Biochemist: The target is a polyketide synthase dehydratase domain-containing protein from Desulfobacula sp.

Target sequence: MDIRLSNELLVSGSVDGENSFDCRITSQFKNPKGIVMGDPKLHYEGKYRFAQKPLKAKKIKLPTFTPVSWEGDLEPLVYNPKRLFMFGLFSTITDINSFDGKTLITTMEDKSEKEFFKGIKDPKFVAAPILVDAMFQTGGLLEFFTTSRTVLPYKIKSLKFYANLEKNKKYFCITQKKASGEETNTYDLKLIDKKGNVFVEVDSFEMVKLNQLDPEDRIIDRVEFSF

Starting binder: MYYIDIEIDYRDPIIDYDYVRIETDIDPDNPDYKRLIKILKAMKKLLEYILSSPDPEERRKKYYQIRIFLFFIIAIGE

Backbone model:
Amino acid sequence: MDIRLSNELLVSGSVDGENSFDCRITSQFKNPKGIVMGDPKLHYEGKYRFAQKPLKAKKIKLPTFTPVSWEGDLEPLVYNPKRLFMFGLFSTITDINSFDGKTLITTMEDKSEKEFFKGIKDPKFVAAPILVDAMFQTGGLLEFFTTSRTVLPYKIKSLKFYANLEKNKKYFCITQKKASGEETNTYDLKLIDKKGNVFVEVDSFEMVKLNQLDPEDRIIDRVEFSF
Amino acid sequence: MYYIDIEIDYRDPIIDYDYVRIETDIDPDNPDYKRLIKILKAMKKLLEYILSSPDPEERRKKYYQIRIFLFFIIAIGE
């Protein structure tokens, strides 16, 4: 018997409002007779709402920068298997502009021109996954500057797109820790341009707390803050 | 423009599966049917990309490369 016949992923969804969808990835165990046993295991849930009108433009005043300095190149400082395990297209943070102990400001740019999936040329994304992933990475970077603890993405309360994101354009990401719980930390993120126009706003991005970095891998010992 | 509310569970890498099936009970005459099906098909394509390799270690690498795209299920080339 091919064991693969019992190893099925279910992609399902429903309409939960006008232009609003609840989509899930689950799995179900089936016994050898094909009878479903137990409750489905939830792997992913996403709620997608497609606004009929553009969101009202939002603009903020750029914060005063509190510089951070370090020796050498940024990429090996940030993108390291022991710290941020991201390479290639996902090595998107290009500068650390400011950290005042609470608010982190970074620069990021999507320079991707590669095919993401074999056999799919020029994929059309509604959102810019590379820049949004880099926004999530800044939550981890903030922890490296404070607690030296590794964190991983867990939940997002809300993510809003105010305007289309462009490749080969530099954006600032403003990252603020909103709360620290027993198992998770919560962050608010904004992606803006140099004029303060808001492109992406993330409300209550949750990250699961993991172990602290070993002392020799801690980034806080390799940077100098001006505060 | 659109809003996305996402809840994610990082319990297990989705690498030990062989088949992906779409299931929905939405009426095909519902005006939102086409958009829902497009989202579900995009999710299925992402999962099939991960599962296309027979090597579990290659599947794991693919999973970590593309899991962010599951947050932003988007019409891919279709």
């Amino acid at each position: 018997m091919d064991i693969r016949l019992s190893n099925e992923l279910l992609v399902s969804g429903s309409v939960d409002g006008e232009n609003s969808f609840d989509c899930r990835i689950t799995s179900q165990f089936k016994n050898p007779k094909g009878i479903v046993m137990g409750d489905p295991k939830l792997h992913y849930e996403g709620k997608y709402r497609f606004a009929q009108k553009p969101l009202k433009a939002k603009k903020i005043k750029l914060p005063t920068f509190t510089p951070v300095s370090w020796e050498g190149d940024l990429e090996p400082l940030v993108y390291n298997p022991k710290r941020l395990f991201m390479f290639g297209l996902f090595s998107t943070i290009t500068d650390i502009n400011s950290f005042d102990g609470k608010t982190l400001i970074t620069t990021m740019e999507d320079k991707s021109e590669k095919e993401f999936f074999k056999g799919i040329k020029d994929p059309k994304f509604v959102a810019a996954p590379i820049l949004v992933d880099a926004m999530f990475q800044t939550g981890g970077l903030l922890e490296f500057f404070t607690t030296s603890r590794t964190v991983l993405p867990y939940k997002i309360k809300s993510l809003k797109f105010y305007a289309n994101l462009e490749k080969n354009k530099k954006y600032f990401c403003i990252t603020q820790k909103k709360a620290s719980g027993e198992e998770t930390n919560t962050y608010d993120l904004k992606l803006i341009d140099k004029k303060g126009n808001v492109f992406v706003e993330v409300d209550s991005f949750e990250m699961v707390k993991l172990n602290q970095l070993d002392p020799e891998d801690r980034i806080i010992d390799r940077v100098e803050f001006s505060f | 423009m659109y809003y996305i509310d996402i809840e994610i569970d990082y319990r297990d890498p989705i690498i030990d599966y062989d088949y992906v099936r779409i299931e929905t009970d939405i009426d095909p005459d519902n005006p939102d049917y086409k958009r829902l099906i497009k989202i579900l098909k995009a999710m299925k394509k992402l999962l099939e990309y991960i599962l296309s390799s027979p090597d579990p270690e290659e599947r794991r690498k693919k999973y970590y490369q593309i899991r962010i795209f599951l947050f932003f299920i988007i019409a891919i080339g279709e």

Structural biologist: All structures and binding outcomes here are computed predictions, not measurements.

Biochemist: The first step swaps Y17S, Y19W and L70N into the binder. Keep them or drop them?

Structural biologist: Drop them; predicted binding suffers. Loop residue Y17 packs against and hydrogen-bonds to target S27 and H43, which serine cannot reach. On the second helix, N70 only grazes target Y44, where leucine packs. W19, on the second strand, adds a hydrogen bond to target E8. No swap can be blamed individually.

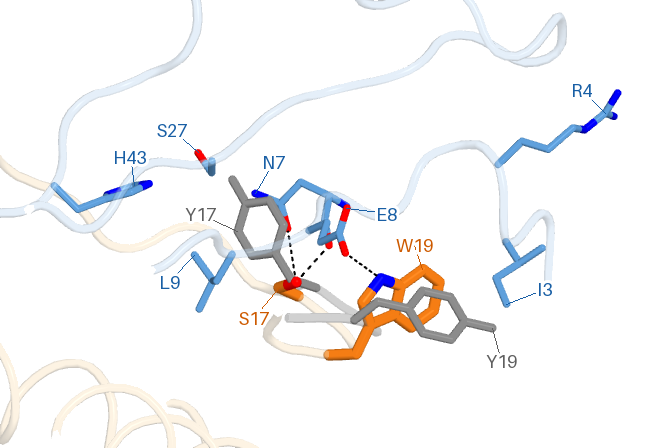
Y17S and Y19W near target N7, E8, L9, S27 and H43, with old side chains gray, new ones orange and target residues blue. These views use one predicted model apiece and draw its polar contacts as dashes; the description keeps to bonds found in a majority of the models.

Biochemist: How would Y3F, I14K and D18F change engagement with the target?

Structural biologist: They weaken predicted engagement, and the pose shifts. First-strand position 3 trades target R49, L55 and K160 for the aromatic Y48, F50 and F161. In the loop, K14 gives up isoleucine's packing on target L9 and H43, while F18 packs on target N7 and L9 but loses a backbone bond. Those loop losses may outweigh the aromatic contacts.

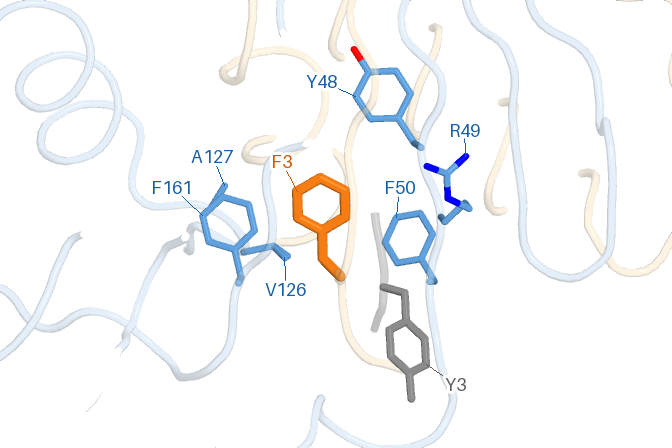
Y3F near target Y48, F50 and F161, with the old binder overlaid on the new pose.

Biochemist: V20A, M43F and I76M would impair recognition. True?

Structural biologist: Not true; predicted recognition stays steady. A20 largely loses valine's contact with target L9. On the first helix, F43 keeps target V11, C23 and Y44 and trades I25 for Y48, suggesting room for a ring. Position 76 moves from target F125 to V126. The starting binder remains the working design.

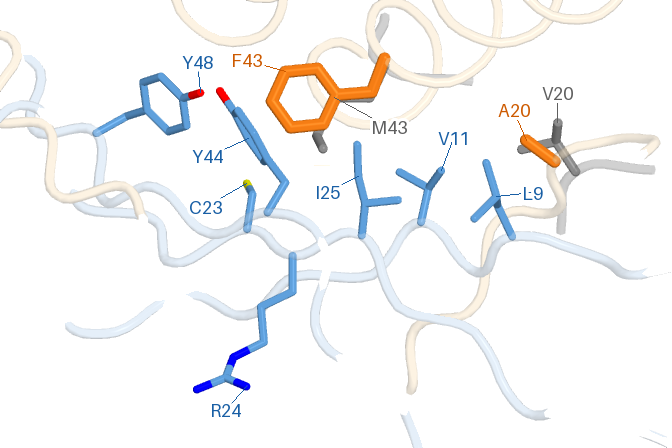
M43F and V20A near target L9, V11, C23 and Y44.

Biochemist: How does a variant with Y19L and I76V compare with the working design?

Structural biologist: It probably matches it, so neither swap stays. L19 preserves the backbone bonds to target N7 and L9, which need no particular side chain. V76 contacts target F50 instead of F125, another hydrophobic partner.

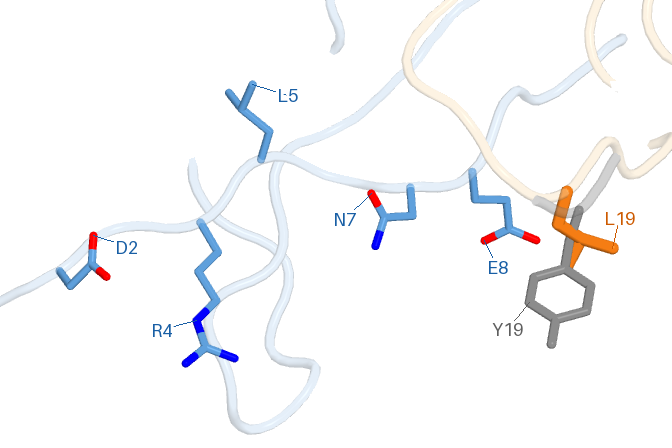
Y19L near target N7 and E8.

Biochemist: Should I14L, R59Y and I68N count as a gain of binding?

Structural biologist: No, they are predicted to be neutral and are left out. L14 only brushes target H43, and position 59 has no lasting contact either way. On the second helix, N68 loses packing on target F136 but hydrogen-bonds to D133 and touches P153, perhaps an even trade.

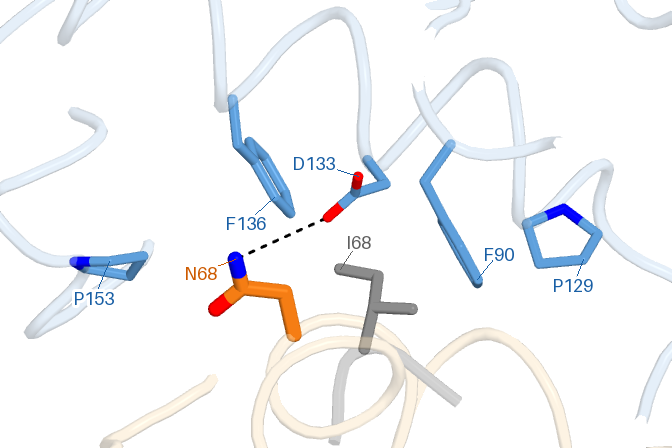
I68N near target D133, F136 and P153.

Biochemist: Do D32P and L70A disrupt association?

Structural biologist: Yes, modelled association is disrupted, so both go. D32 rests on target V15 and F21, whereas proline just grazes F21 and may strain the first helix. A70 loses leucine's contacts with target Y44 and Y48. Either swap could be responsible.

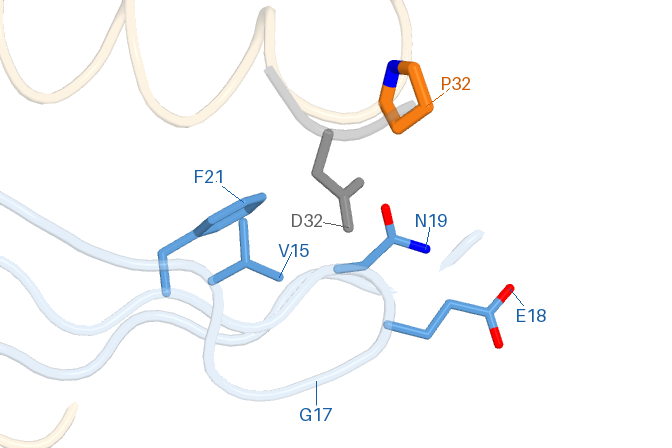
D32P near target V15 and F21.

Biochemist: Would you keep F69L and F72I?

Structural biologist: Either way; predicted binding doesn't shift, so the working design stands. These second-helix residues cover a hydrophobic patch around target P129. L69 keeps target F117 and P129 but loses F90 and F125, while I72 retains P129, V132 and L159. Smaller hydrophobic side chains apparently suffice.

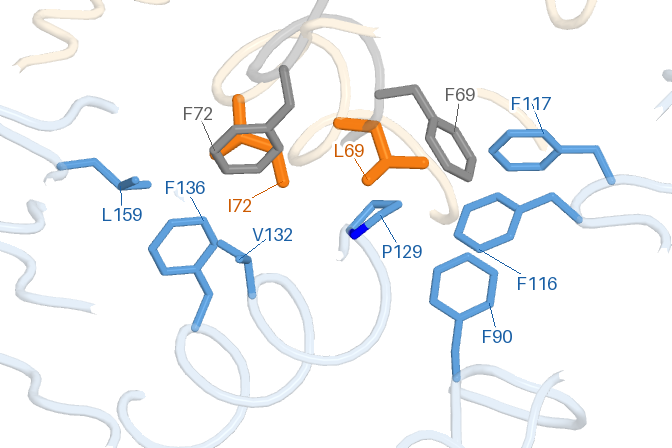
F72I and F69L near target F117, P129, V132 and L159.

Biochemist: What do L40E, L46M and L70M do to engagement?

Structural biologist: They weaken it in the prediction, with a shifted pose. On the first helix, L40 packs on target V11, S12 and C23, and L46 on F117; neither replacement holds a contact. M70 still reaches target Y44. A charge on that largely nonpolar surface is a plausible culprit, though it isn't tested alone.

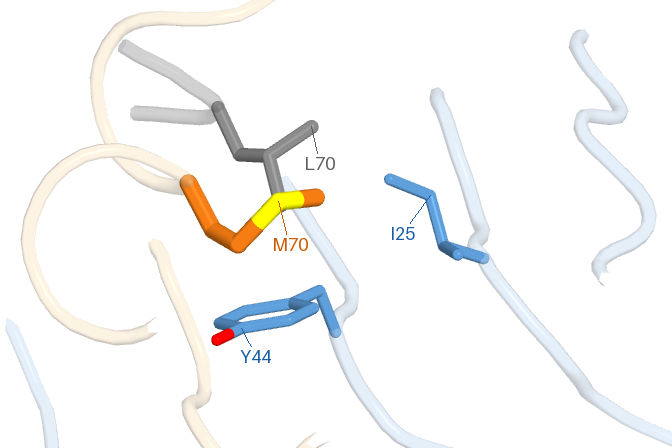
L70M near target I25 and Y44.

Biochemist: I'd say D5E, I8V and I26L impair recognition. True?

Structural biologist: Not true; computed recognition holds steady, and none is retained. On the first strand, E5 forms a salt bridge with target R49 but loses a backbone bond to K47. V8 leaves target Y154 for Y44 and I156, and L26 still touches target V15. Gains and losses seem to cancel.

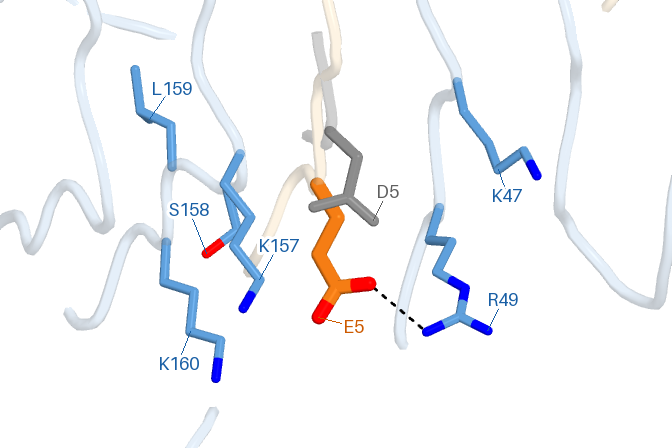
D5E near target K47 and R49.

Biochemist: How does a variant with Y3L, D32L and I68Y compare?

Structural biologist: It probably outperforms the working design and replaces it. L3 leaves target R49, L55 and K160 for Y48, F50, V126 and F161, a hydrophobic cluster suited to leucine. L32 keeps target V15 and F21 without placing a charge against them. Y68 retains target F136 and trades D133 for P153.

The first strand also slides, so binder I6 pairs with target L159 instead of I156. F3 reaches much the same cluster in the second step, which fares worse, so that contact alone doesn't guarantee a gain.

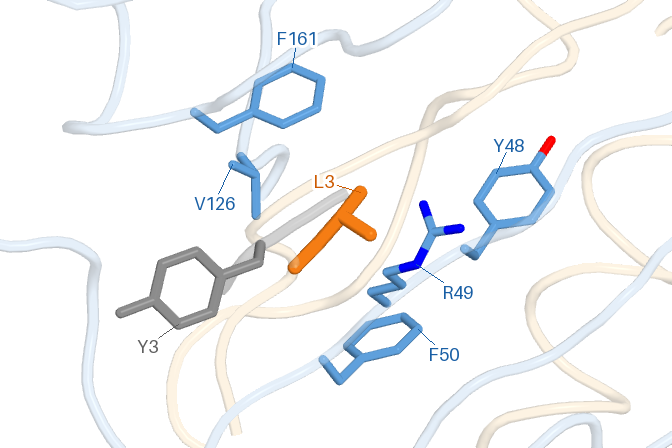
Y3L near target Y48, F50, V126 and F161, with the old binder overlaid on the new pose.

Biochemist: Do I39V and F72A make a gain-of-binding variant?

Structural biologist: No, predicted binding is neutral, so neither stays. First-helix V39 keeps target F21 and C23 but loses Y48 and F50. F72 packs only on target P129 in this pose, which may explain why alanine is tolerated despite making no lasting contact.

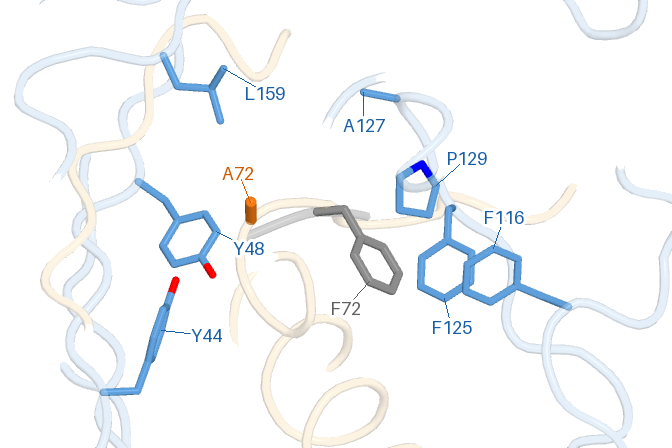
F72A near target P129 and L159.

Biochemist: Would I6L, R21A and K45E disrupt association?

Structural biologist: No, modelled association is unaffected, and the working design stands. L6 keeps target Y48 and the backbone bond to L159. Second-strand A21 loses the salt bridge to target E8, but also sheds a like charge near K30 and keeps its backbone bonds to L9 and V11. Position 45 touches target I120 with either charge.

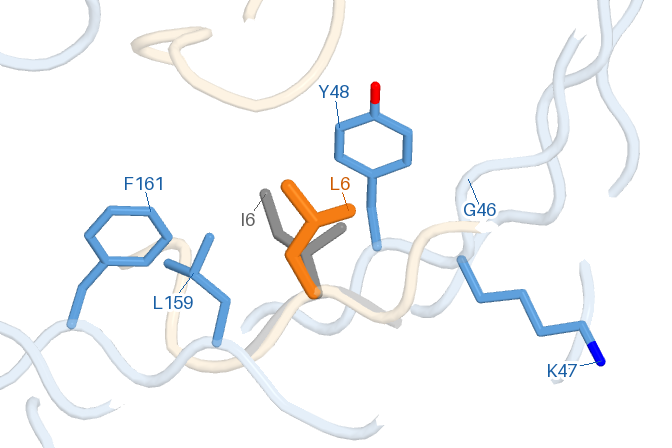
I6L near target G46, Y48 and L159.

Biochemist: Keep or drop Y2K and D16Q?

Structural biologist: Either way; predicted binding doesn't move, so they are set aside. K2 loses tyrosine's packing on target Q52 and K53 but keeps P54 and the backbone bond to A51, suggesting the ring is dispensable. In the loop, Q16 adds a backbone hydrogen bond to target N7.

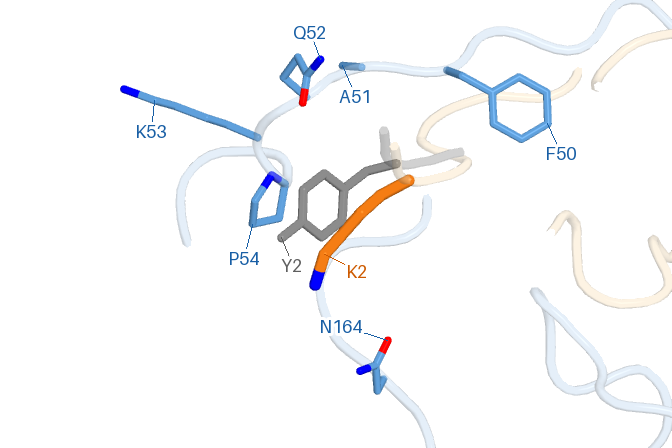
Y2K near target A51, Q52, K53 and P54.

Biochemist: How would Y19S and I76L change engagement?

Structural biologist: They leave predicted engagement unchanged and aren't adopted. S19 hydrogen-bonds to target E8 where tyrosine packs, and the backbone bond to L9 survives. L76 moves from target V126 to K124 and F125. Both positions appear permissive.

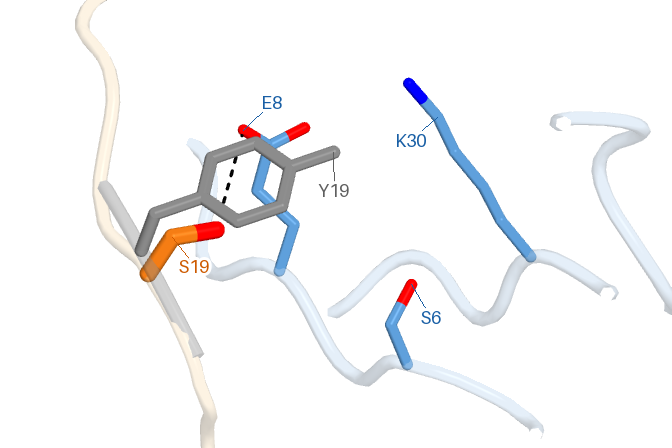
Y19S near target S6, E8 and K30.

Biochemist: Y10F and E23Q would impair recognition. True?

Structural biologist: Not true; modelled recognition stays level, so the working design stands. First-strand F10 loses target Y44 but keeps P153 and Y154. Second-strand Q23 preserves packing on target L10 and backbone bonds to V11 and G13. Neither the hydroxyl nor the charge seems necessary.

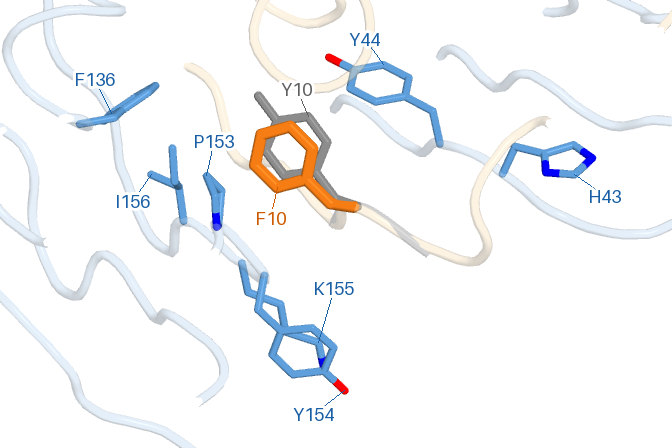
Y10F near target Y44, P153 and Y154.

Biochemist: How do D5Y and I73R fare against the working design?

Structural biologist: They probably underperform it and are dropped. D5 now makes a salt bridge to target R49 and hydrogen bonds to S158 and the L159 backbone. Tyrosine loses these, though it bonds to the target's K157 backbone. On the second helix, R73 brings a charge against hydrophobic target P123 and F125. Either could explain the decline.

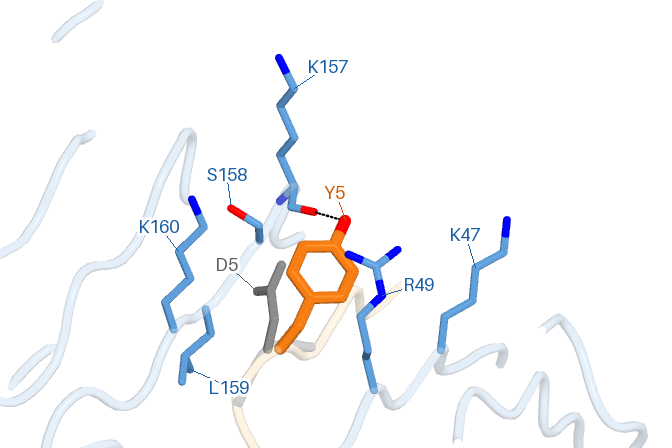
D5Y near target R49, K157, S158 and L159.

Biochemist: Should Y17G and L70F count as a gain of binding?

Structural biologist: Yes, they gain predicted binding and enter the working design. Yet G17 only skims target N7 and L9, where tyrosine packs, and F70 has no lasting target contact, giving up I25, Y44 and Y48. Elsewhere, binder E7, I14 and I26 pick up target K157, I25 and F21, respectively, while L32 leaves V15 and F21. The swapped residues' contacts don't explain the gain. They also caution against blaming earlier declines simply on lost contacts at 17 or 70.

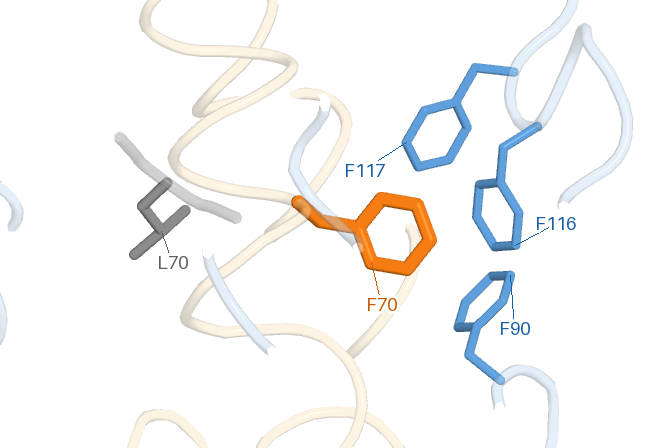
L70F near target F90, F116 and F117, with the old binder overlaid on the new pose.

Biochemist: Which design is best overall?

Structural biologist: That one, carrying Y3L, Y17G, D32L, I68Y and L70F. Its predicted binding is far better than the start's, with a confidently modelled interface.

Final binder: MYLIDIEIDYRDPIIDGDYVRIETDIDPDNPLYKRLIKILKAMKKLLEYILSSPDPEERRKKYYQIRYFFFFIIAIGE

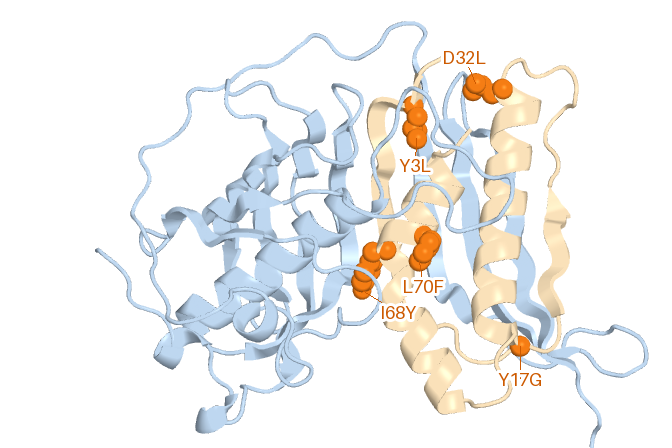
The final complex, with the target pale blue, the binder pale orange and side chains that differ from the start as orange spheres.

Biochemist: So what does this target want from a binder?

Structural biologist: The predictions favor backbone pairing along its strands. Binder residues 2 to 11 pair with target segments H43 to A51 and Y154 to F161, while 18 to 23 follow target N7 to G13. Side chains at 2, 19, 21 and 23 seem fairly free, probably because the backbone does the work.

They also favor hydrophobic packing: binder L3 and I6 against target Y48, I8 against Y44 and I156, and an aromatic at 10 against P153 and Y154. Binder L32, L36, L40, M43 and L47 cover the surface spanning target L9, V11, F21, C23 and F50. Y68, F69 and F72 cover the patch around target P129 and F136, though 69 and 72 tolerate smaller residues. An acid at 5 suits target R49. The best design has glycine at 17 and phenylalanine at 70, for reasons that remain unclear.

The changes to avoid are charges at hydrophobic positions 14, 40 and 73, proline at 32, and losing the acid at 5. Each appears only alongside other swaps, so these warnings are inferences.